Scientist: The target is nucleoside diphosphate kinase: MATERTYIMVKPDGVERRLTGEIIRRFENRGLTLVGLKMLIPTRETAEKHYAVHNTKPFFGELVDFVTSGPVVAMVWEGPDAVKLTRQMIGATKPADALPGTIRGDFTCDMLLNLIHGSDAPETAAEEIALWFGENGLAR
The starting nanobody, numbered sequentially along its chain, is: QVQLVESGGGLVRTGGSLRLSCAASGSGIRIYVLKWYRQAPGLQREWIATIIRRKPNRYASSVEGRFTGSRENEETVYLYLNNLEPEDTAVYYCEVFSPAEEASYWGQGTQVTVSS

Folding the sequences together gives this model.
Amino acid sequence: MATERTYIMVKPDGVERRLTGEIIRRFENRGLTLVGLKMLIPTRETAEKHYAVHNTKPFFGELVDFVTSGPVVAMVWEGPDAVKLTRQMIGATKPADALPGTIRGDFTCDMLLNLIHGSDAPETAAEEIALWFGENGLAR
Amino acid sequence: QVQLVESGGGLVRTGGSLRLSCAASGSGIRIYVLKWYRQAPGLQREWIATIIRRKPNRYASSVEGRFTGSRENEETVYLYLNNLEPEDTAVYYCEVFSPAEEASYWGQGTQVTVSS
Repeated sequence: MATERTYIMVKPDGVERRLTGEIIRRFENRGLTLVGLKMLIPTRETAEKHYAVHNTKPFFGELVDFVTSGPVVAMVWEGPDAVKLTRQMIGATKPADALPGTIRGDFTCDMLLNLIHGSDAPETAAEEIALWFGENGLAR
Repeated sequence: QVQLVESGGGLVRTGGSLRLSCAASGSGIRIYVLKWYRQAPGLQREWIATIIRRKPNRYASSVEGRFTGSRENEETVYLYLNNLEPEDTAVYYCEVFSPAEEASYWGQGTQVTVSS
């Protein structure tokens, strides 16, 4: 059975909030398989490649500055329809719009920050996994 | 909504110093990236400093060595202006980025005037 992988990253604010364990718990309890996990402070080069689709946006520099401001937890999760499923579990981008039961809806009222990143499509997931983990960085 | 208020501007003589502050108001505010800009009359807004949580600050060459940023707490950042020159006369603005909204907030500015 073909299965899908997605890139998930607990962002610096989520790590500082000590939410990494709860995020892992939610995805495992949903039946997803963890296939990559590491904690790092991103380099500017990696962050710029991650946000390259936004490189003409006025906020590109701020995105890169933010994600490199502290430790992140990078993860790869596997399961049927994993990209869509994890984004539903994460919740709306603005925490005020995120429903109860989602990670963002349950854990933050912050007006500026939203804890976590999840790939928005299977194609971007493949690119993000390769960028953050390389060819040999996954456990499966 | 997040509101930013710059303060600490004023009139000083050449060689003087000022401390600007940028304070964010709202519930749960935690600033990770804050930038300082200035705009002199008739000129475009100029980037002068970036204050990043847990990282060294960055400065424009025009102010490096004279201006220093620092964080007071989660909601307030300072910019120390030293050895001020008349060409530093401008309205100074802070900008705070929201990853959640993919947008920036700006204050209304604080006037710095450096006299001979």

Colleague: All structures here are computed, and every effect on binding is a model's judgment of the interface, not a measurement.

Scientist: What does R30Y/I52S do? In the binder's CDR1, R30 forms a salt bridge with target E16 and rests on L113, while I52 in CDR2 contacts target D65 and S69.

Colleague: This mutant is predicted to bind more weakly than the start. Y30 makes only a backbone hydrogen bond to target D110, and S52 has no stable partner. Losing either the charge pair or the packing could explain it.

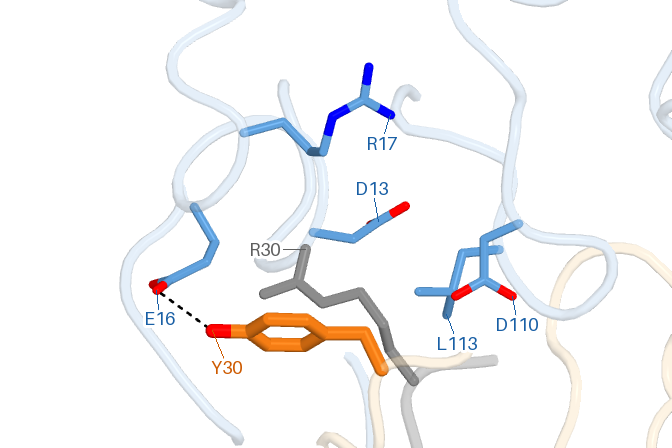
R30Y near target E16, D110 and L113, with the old side chain gray, the new one orange and target residues blue. Only one of the repeated predictions is pictured each time, with dashes for its possible hydrogen bonds; the description keeps to bonds found in a majority of the models.

Scientist: And K55Q/R58K in CDR2? K55 lies against target S69, and R58 pairs with target D65 near the positive R44.

Colleague: The prediction is essentially unchanged, so the start stays. Q55 adds a hydrogen bond to the backbone of target T68, while K58 loses the salt bridge. These may offset each other.

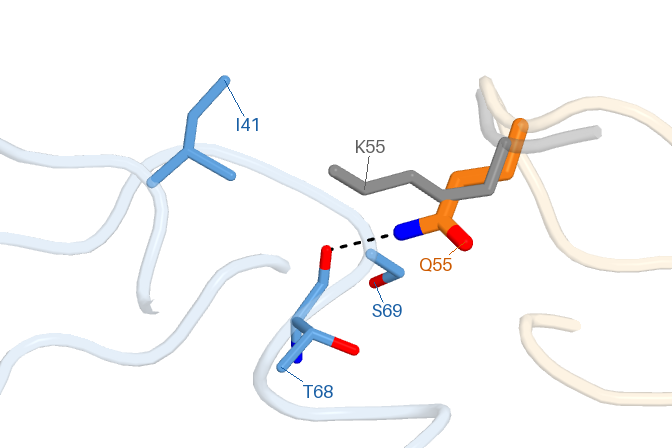
K55Q with target I41, T68 and S69.

Scientist: What about I29V/S104N? I29 in CDR1 sits on target M111 and L112, and S104 in CDR3 grazes target E62.

Colleague: It comes out ahead in the prediction and becomes the current lead. V29 keeps L112, N104 brushes target P58, F59 and E62, and binder R30 gains a backbone hydrogen bond to target D110. The smaller valine may let CDR1 settle, but neither substitution is isolated.

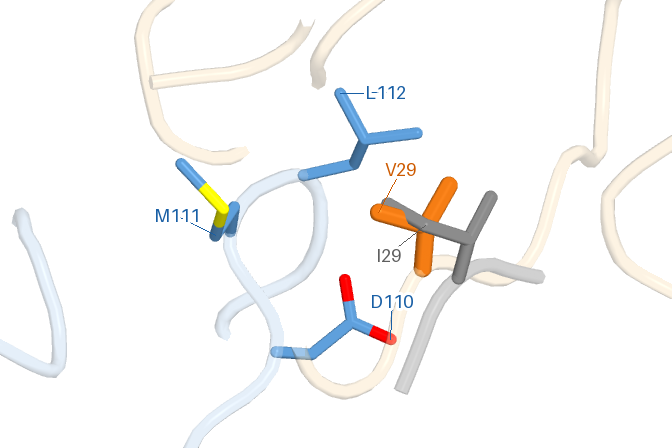
I29V with target D110, M111 and L112.

Scientist: Next is Y32K/P99W. Y32 touches target D13, F66 and L113 and hydrogen-bonds to E16. P99 in CDR3 also meets F66 and L113.

Colleague: By the score it is far inferior to the current lead. K32 pairs with target E16 and W99 reaches Y51 and L63, but both let go of L113, and binder R30 loses E16 and L113. The new side chains probably disrupt a close hydrophobic fit.

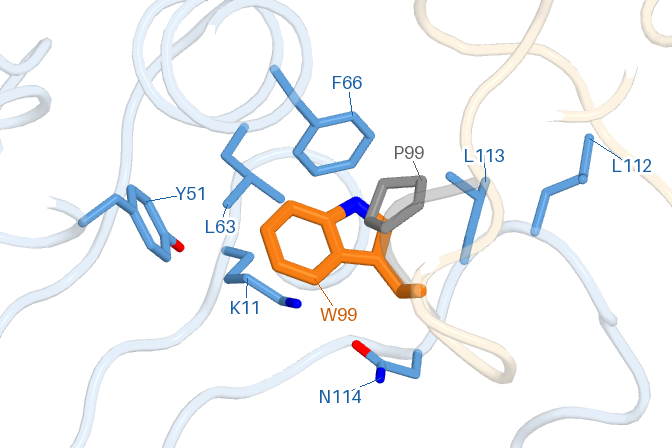
P99W with target Y51, L63, F66 and L113.

Scientist: How about Y32W/E102Y? Y32 has those same partners, and E102 in CDR3 lies against target F59.

Colleague: Predicted binding is tighter, making this the current lead. W32 covers target P12, D13, E16, F66 and L113 and hydrogen-bonds to S69. Y102 contacts target H54, F59 and L63. A ring plausibly suits that largely nonpolar patch better than a carboxylate, though either substitution could contribute.

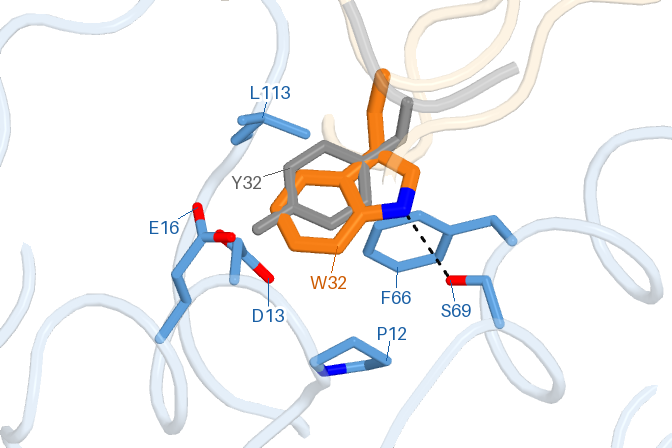
Y32W with target P12, D13, E16, F66, S69 and L113.

Scientist: Then I31F/V33H in CDR1? I31 only skims target L112, and V33 rests against target E62 and F66.

Colleague: That falls behind the current lead in the prediction. F31 settles on L112 and H33 hydrogen-bonds to target D65, but position 33 leaves F66 and binder A100 loses its packing with L112. The extra bulk may unsettle neighboring contacts.

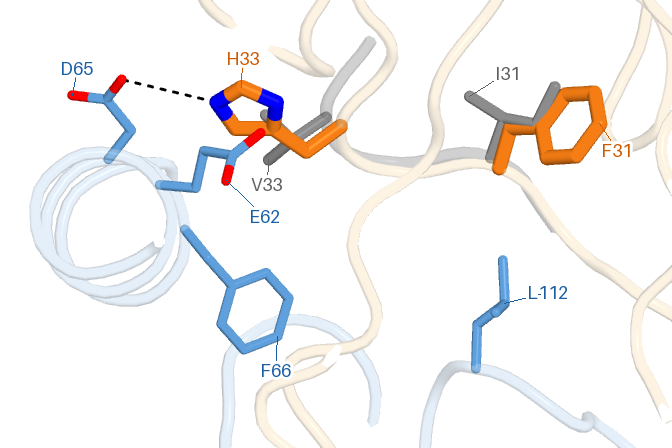
V33H and I31F with target E62, D65, F66 and L112.

Scientist: What happens with I52L/R53V? I52 touches target D65, and R53 forms a salt bridge with target E16.

Colleague: The mutant is predicted to bind more weakly. L52 keeps D65, whereas V53 merely brushes target S69. Losing the charge at 53 is the likelier cause, even though binder R54 picks up E16.

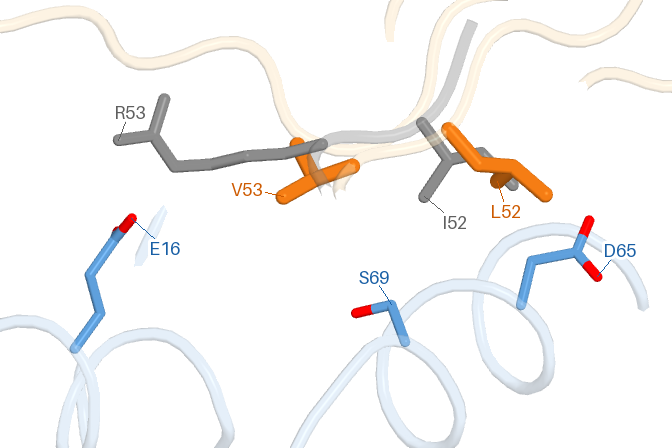
I52L and R53V with target E16, D65 and S69.

Scientist: And I52V/F97T? Besides I52 on target D65, this changes F97 in CDR3, which contacts target F59, E62 and L63.

Colleague: It is about level by the score, and the current lead stays. V52 keeps D65 and T97 keeps only E62. Binder R54 and K55 gain salt bridges to target E16 and D65, perhaps compensating for the missing ring.

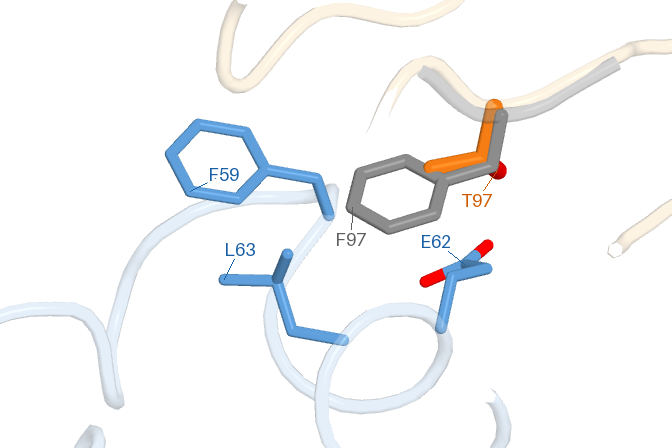
F97T with target F59, E62 and L63.

Scientist: What of G28R/I31Y in CDR1? G28 is just within reach of target D110, as I31 is of target L112.

Colleague: It is inferior by the score. R28 finds no lasting partner, and Y31 still only grazes L112. The contacts do not explain the drop.

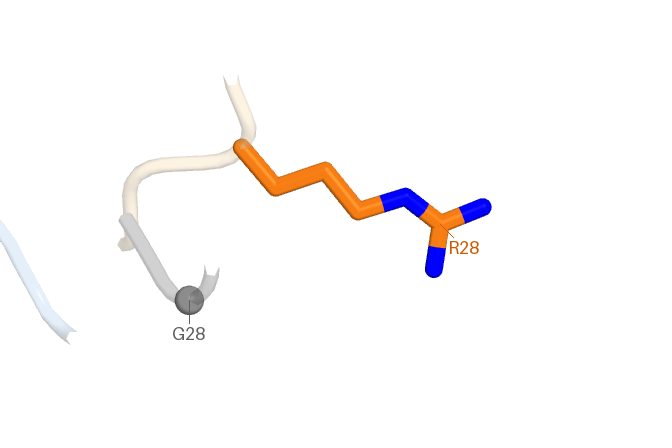
G28R, with the old binder overlaid on the new pose and no target residue near enough to draw.

Scientist: Consider I31V/Y102L. I31 skims target L112, and Y102 lies on target H54, F59 and L63.

Colleague: Predicted binding holds about even, so neither is adopted. Both new residues keep the same partners, suggesting that 102 needs hydrophobic bulk but not necessarily a ring.

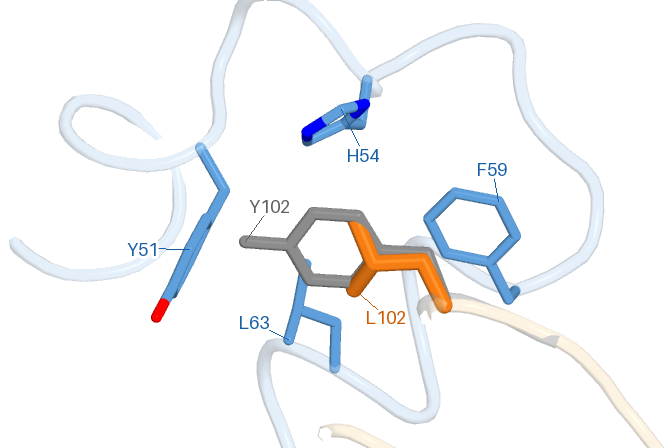
Y102L with target Y51, H54, F59 and L63.

Scientist: What about F97V/A100R? F97 meets target F59, E62 and L63. A100 nestles against target L112, L113 and N114, with a backbone-to-backbone hydrogen bond to L112.

Colleague: It comes out far behind in the prediction. V97 retains only E62, while R100 keeps the backbone bond and reaches target T93, P95 and M111. Since the F97T mutant tolerated similar losses, I suspect arginine fits poorly in alanine's snug site, despite its added contacts.

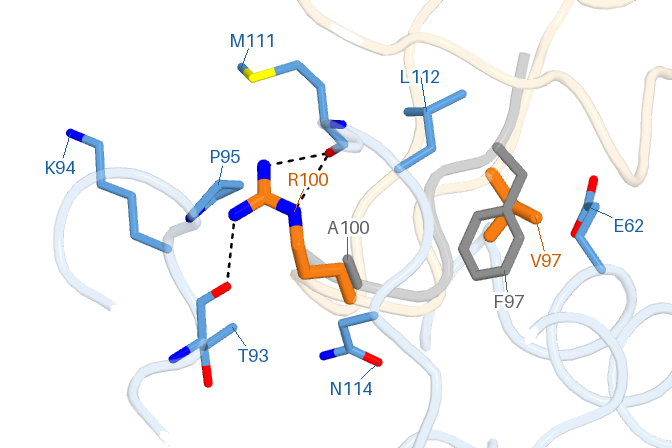
A100R and F97V with target E62, T93, P95, M111, L112 and N114.

Scientist: And P99K/N104H? P99 rests on target F66 and L113, and in the current lead N104 hydrogen-bonds to target E62.

Colleague: This is predicted to bind much more weakly. K99 loses L113 and bonds to the backbone of target L112, while binder S98 and A100 lose their bonds there. H104 trades E62 for target P58 and F59. Both mutants replacing P99 fare badly, so proline may hold the loop's shape, although each carries another substitution.

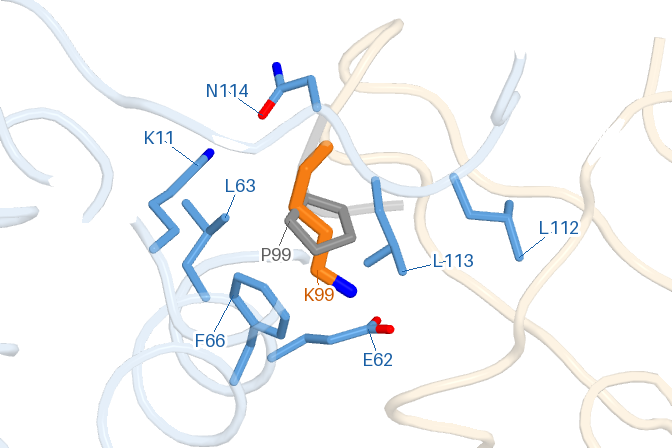
P99K with target F66, L112, L113 and N114.

Scientist: How does R54I/N104F fare? R54 in CDR2 lightly touches target E16, S69, G70 and P71, and N104 has its bond to target E62.

Colleague: It trails the current lead in the prediction. I54 grazes S69 and G70, and F104 lies on target P58, F59 and E62 without the hydrogen bond. Nonpolar replacements may be a poor trade beside these glutamates.

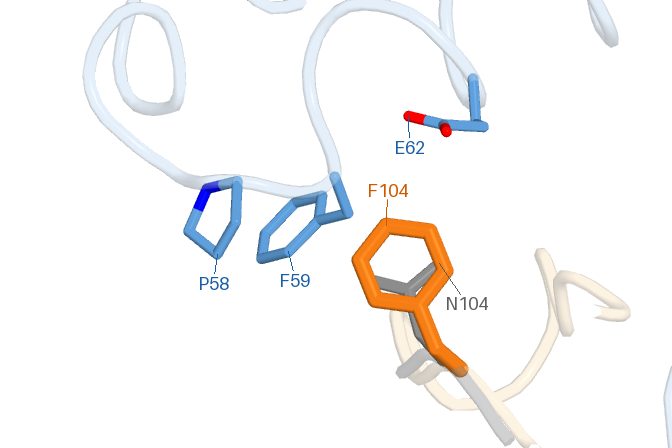
N104F with target P58, F59 and E62.

Scientist: Next, I52K/Y102S. I52 contacts target D65, and Y102 covers target H54, F59 and L63.

Colleague: The score puts it far behind. K52 pairs with D65 but sits near the positive target R44, and binder R58 loses its own bridge to D65. S102 retains only F59, and binder V33 leaves target E62 and F66. Crowded charges and lost hydrophobic cover could both matter.

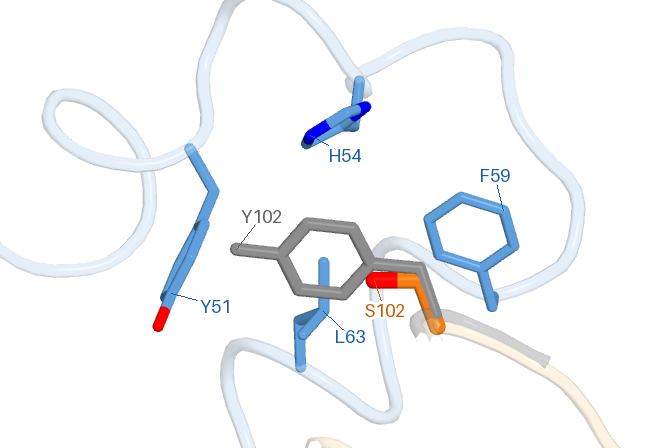
Y102S with target Y51, H54, F59 and L63.

Scientist: What does F97A/E101G do in CDR3? F97 touches target F59, E62 and L63, while E101 brushes target K94 and M111.

Colleague: Weaker binding is predicted. A97 keeps only E62, and G101 has no consistent contact. Alanine may be too small, or glycine may loosen the loop.

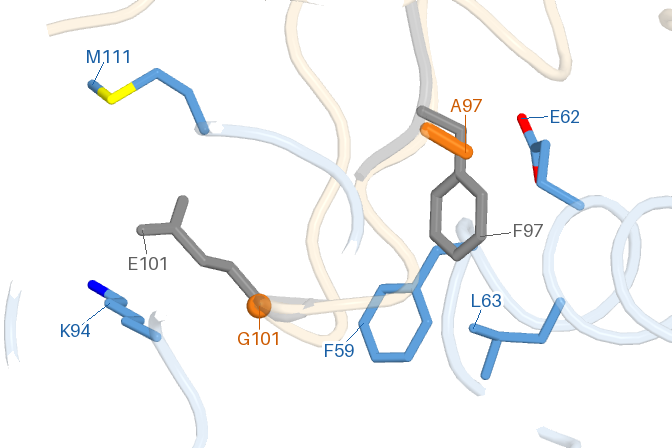
F97A and E101G with target F59, E62, L63, K94 and M111.

Scientist: And W32Y/R53K? W32 spans target P12, D13, E16, F66 and L113 and bonds to S69. R53 pairs with target E16.

Colleague: The prediction shows no real difference, so the current lead stands. Y32 keeps most of the packing and hydrogen-bonds to E16, and K53 preserves the salt bridge. Either ring and either positive residue seem acceptable, hinting that E102Y mattered more in the earlier gain.

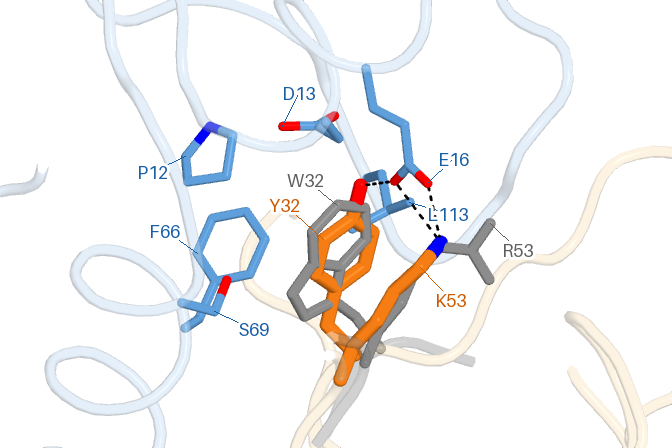
W32Y and R53K with target P12, D13, E16, F66, S69 and L113.

Scientist: What about V96Y/S98P in CDR3? Both residues lie against target L112, and S98 hydrogen-bonds to its backbone.

Colleague: This mutant is far inferior by the score. P98 still touches L112 but cannot donate a hydrogen bond, and Y96 hardly reaches it. Binder R30 also loses target D110 and L113, so the disturbance probably spreads to CDR1.

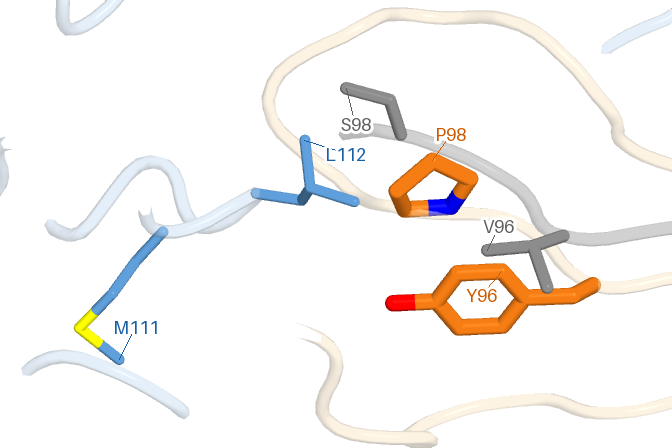
S98P and V96Y with target M111 and L112.

Scientist: And G28T/I52V? G28 grazes target D110, and I52 sits against target D65.

Colleague: It is predicted to bind more tightly and becomes the current lead. T28 makes a backbone-to-backbone hydrogen bond with target M111, and V52 keeps D65. Binder R54 and K55 gain salt bridges to target E16 and D65, as in the other I52V mutant. Either the backbone bond or those bridges could account for the gain.

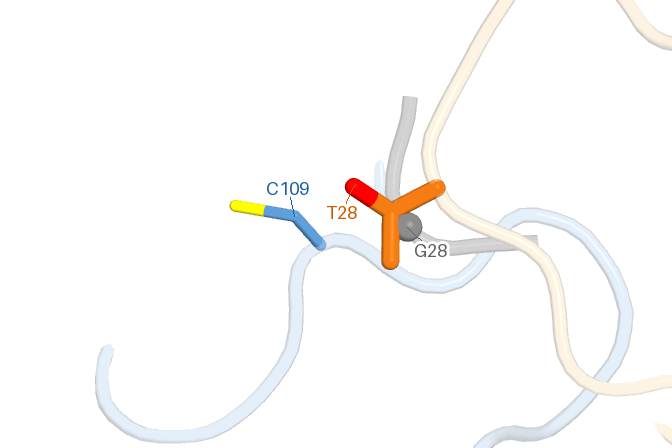
G28T with target C109.

Scientist: Which design is best overall?

Colleague: That last one, carrying G28T/I29V/Y32W/I52V/E102Y/S104N. It comes out far ahead of the start, with a confidently predicted interface: QVQLVESGGGLVRTGGSLRLSCAASGSTVRIWVLKWYRQAPGLQREWIATIVRRKPNRYASSVEGRFTGSRENEETVYLYLNNLEPEDTAVYYCEVFSPAEYANYWGQGTQVTVSS

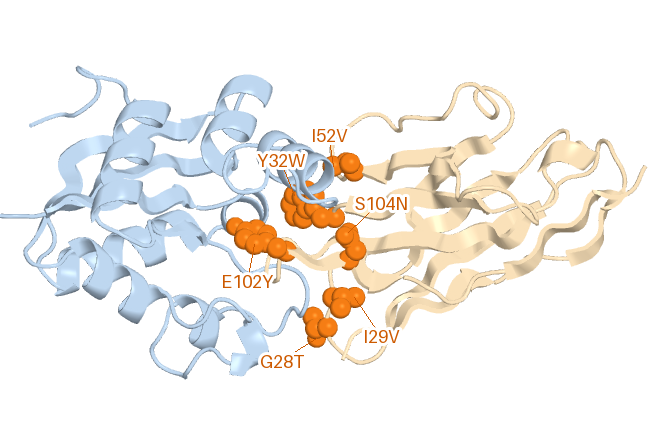
The final complex, with the target pale blue, the binder pale orange and side chains that differ from the start as orange spheres.

Scientist: So what does this target want from a binder?

Colleague: The predictions favor close packing and backbone hydrogen bonds along the target's D110 to N114 loop, supplied by binder T28, V29, R30, S98 and A100. They favor an aromatic residue at binder 32 and proline at 99 over target F66 and L113, and tyrosine or leucine at 102 against target H54, F59 and L63. Around these, positive residues at binder 30 and 53 suit target E16, valine at 52 suits the spot beside target D65, and N104 offers a hydrogen bond to target E62.

Since the substitutions came in pairs, the cautions are inferences. The predictions disfavor bulky or charged replacements at binder 99 and 100, proline at 98, large rings at 31, serine at 102 and lysine at 52 near target R44. Added contacts often fail to help when they displace ones already in place.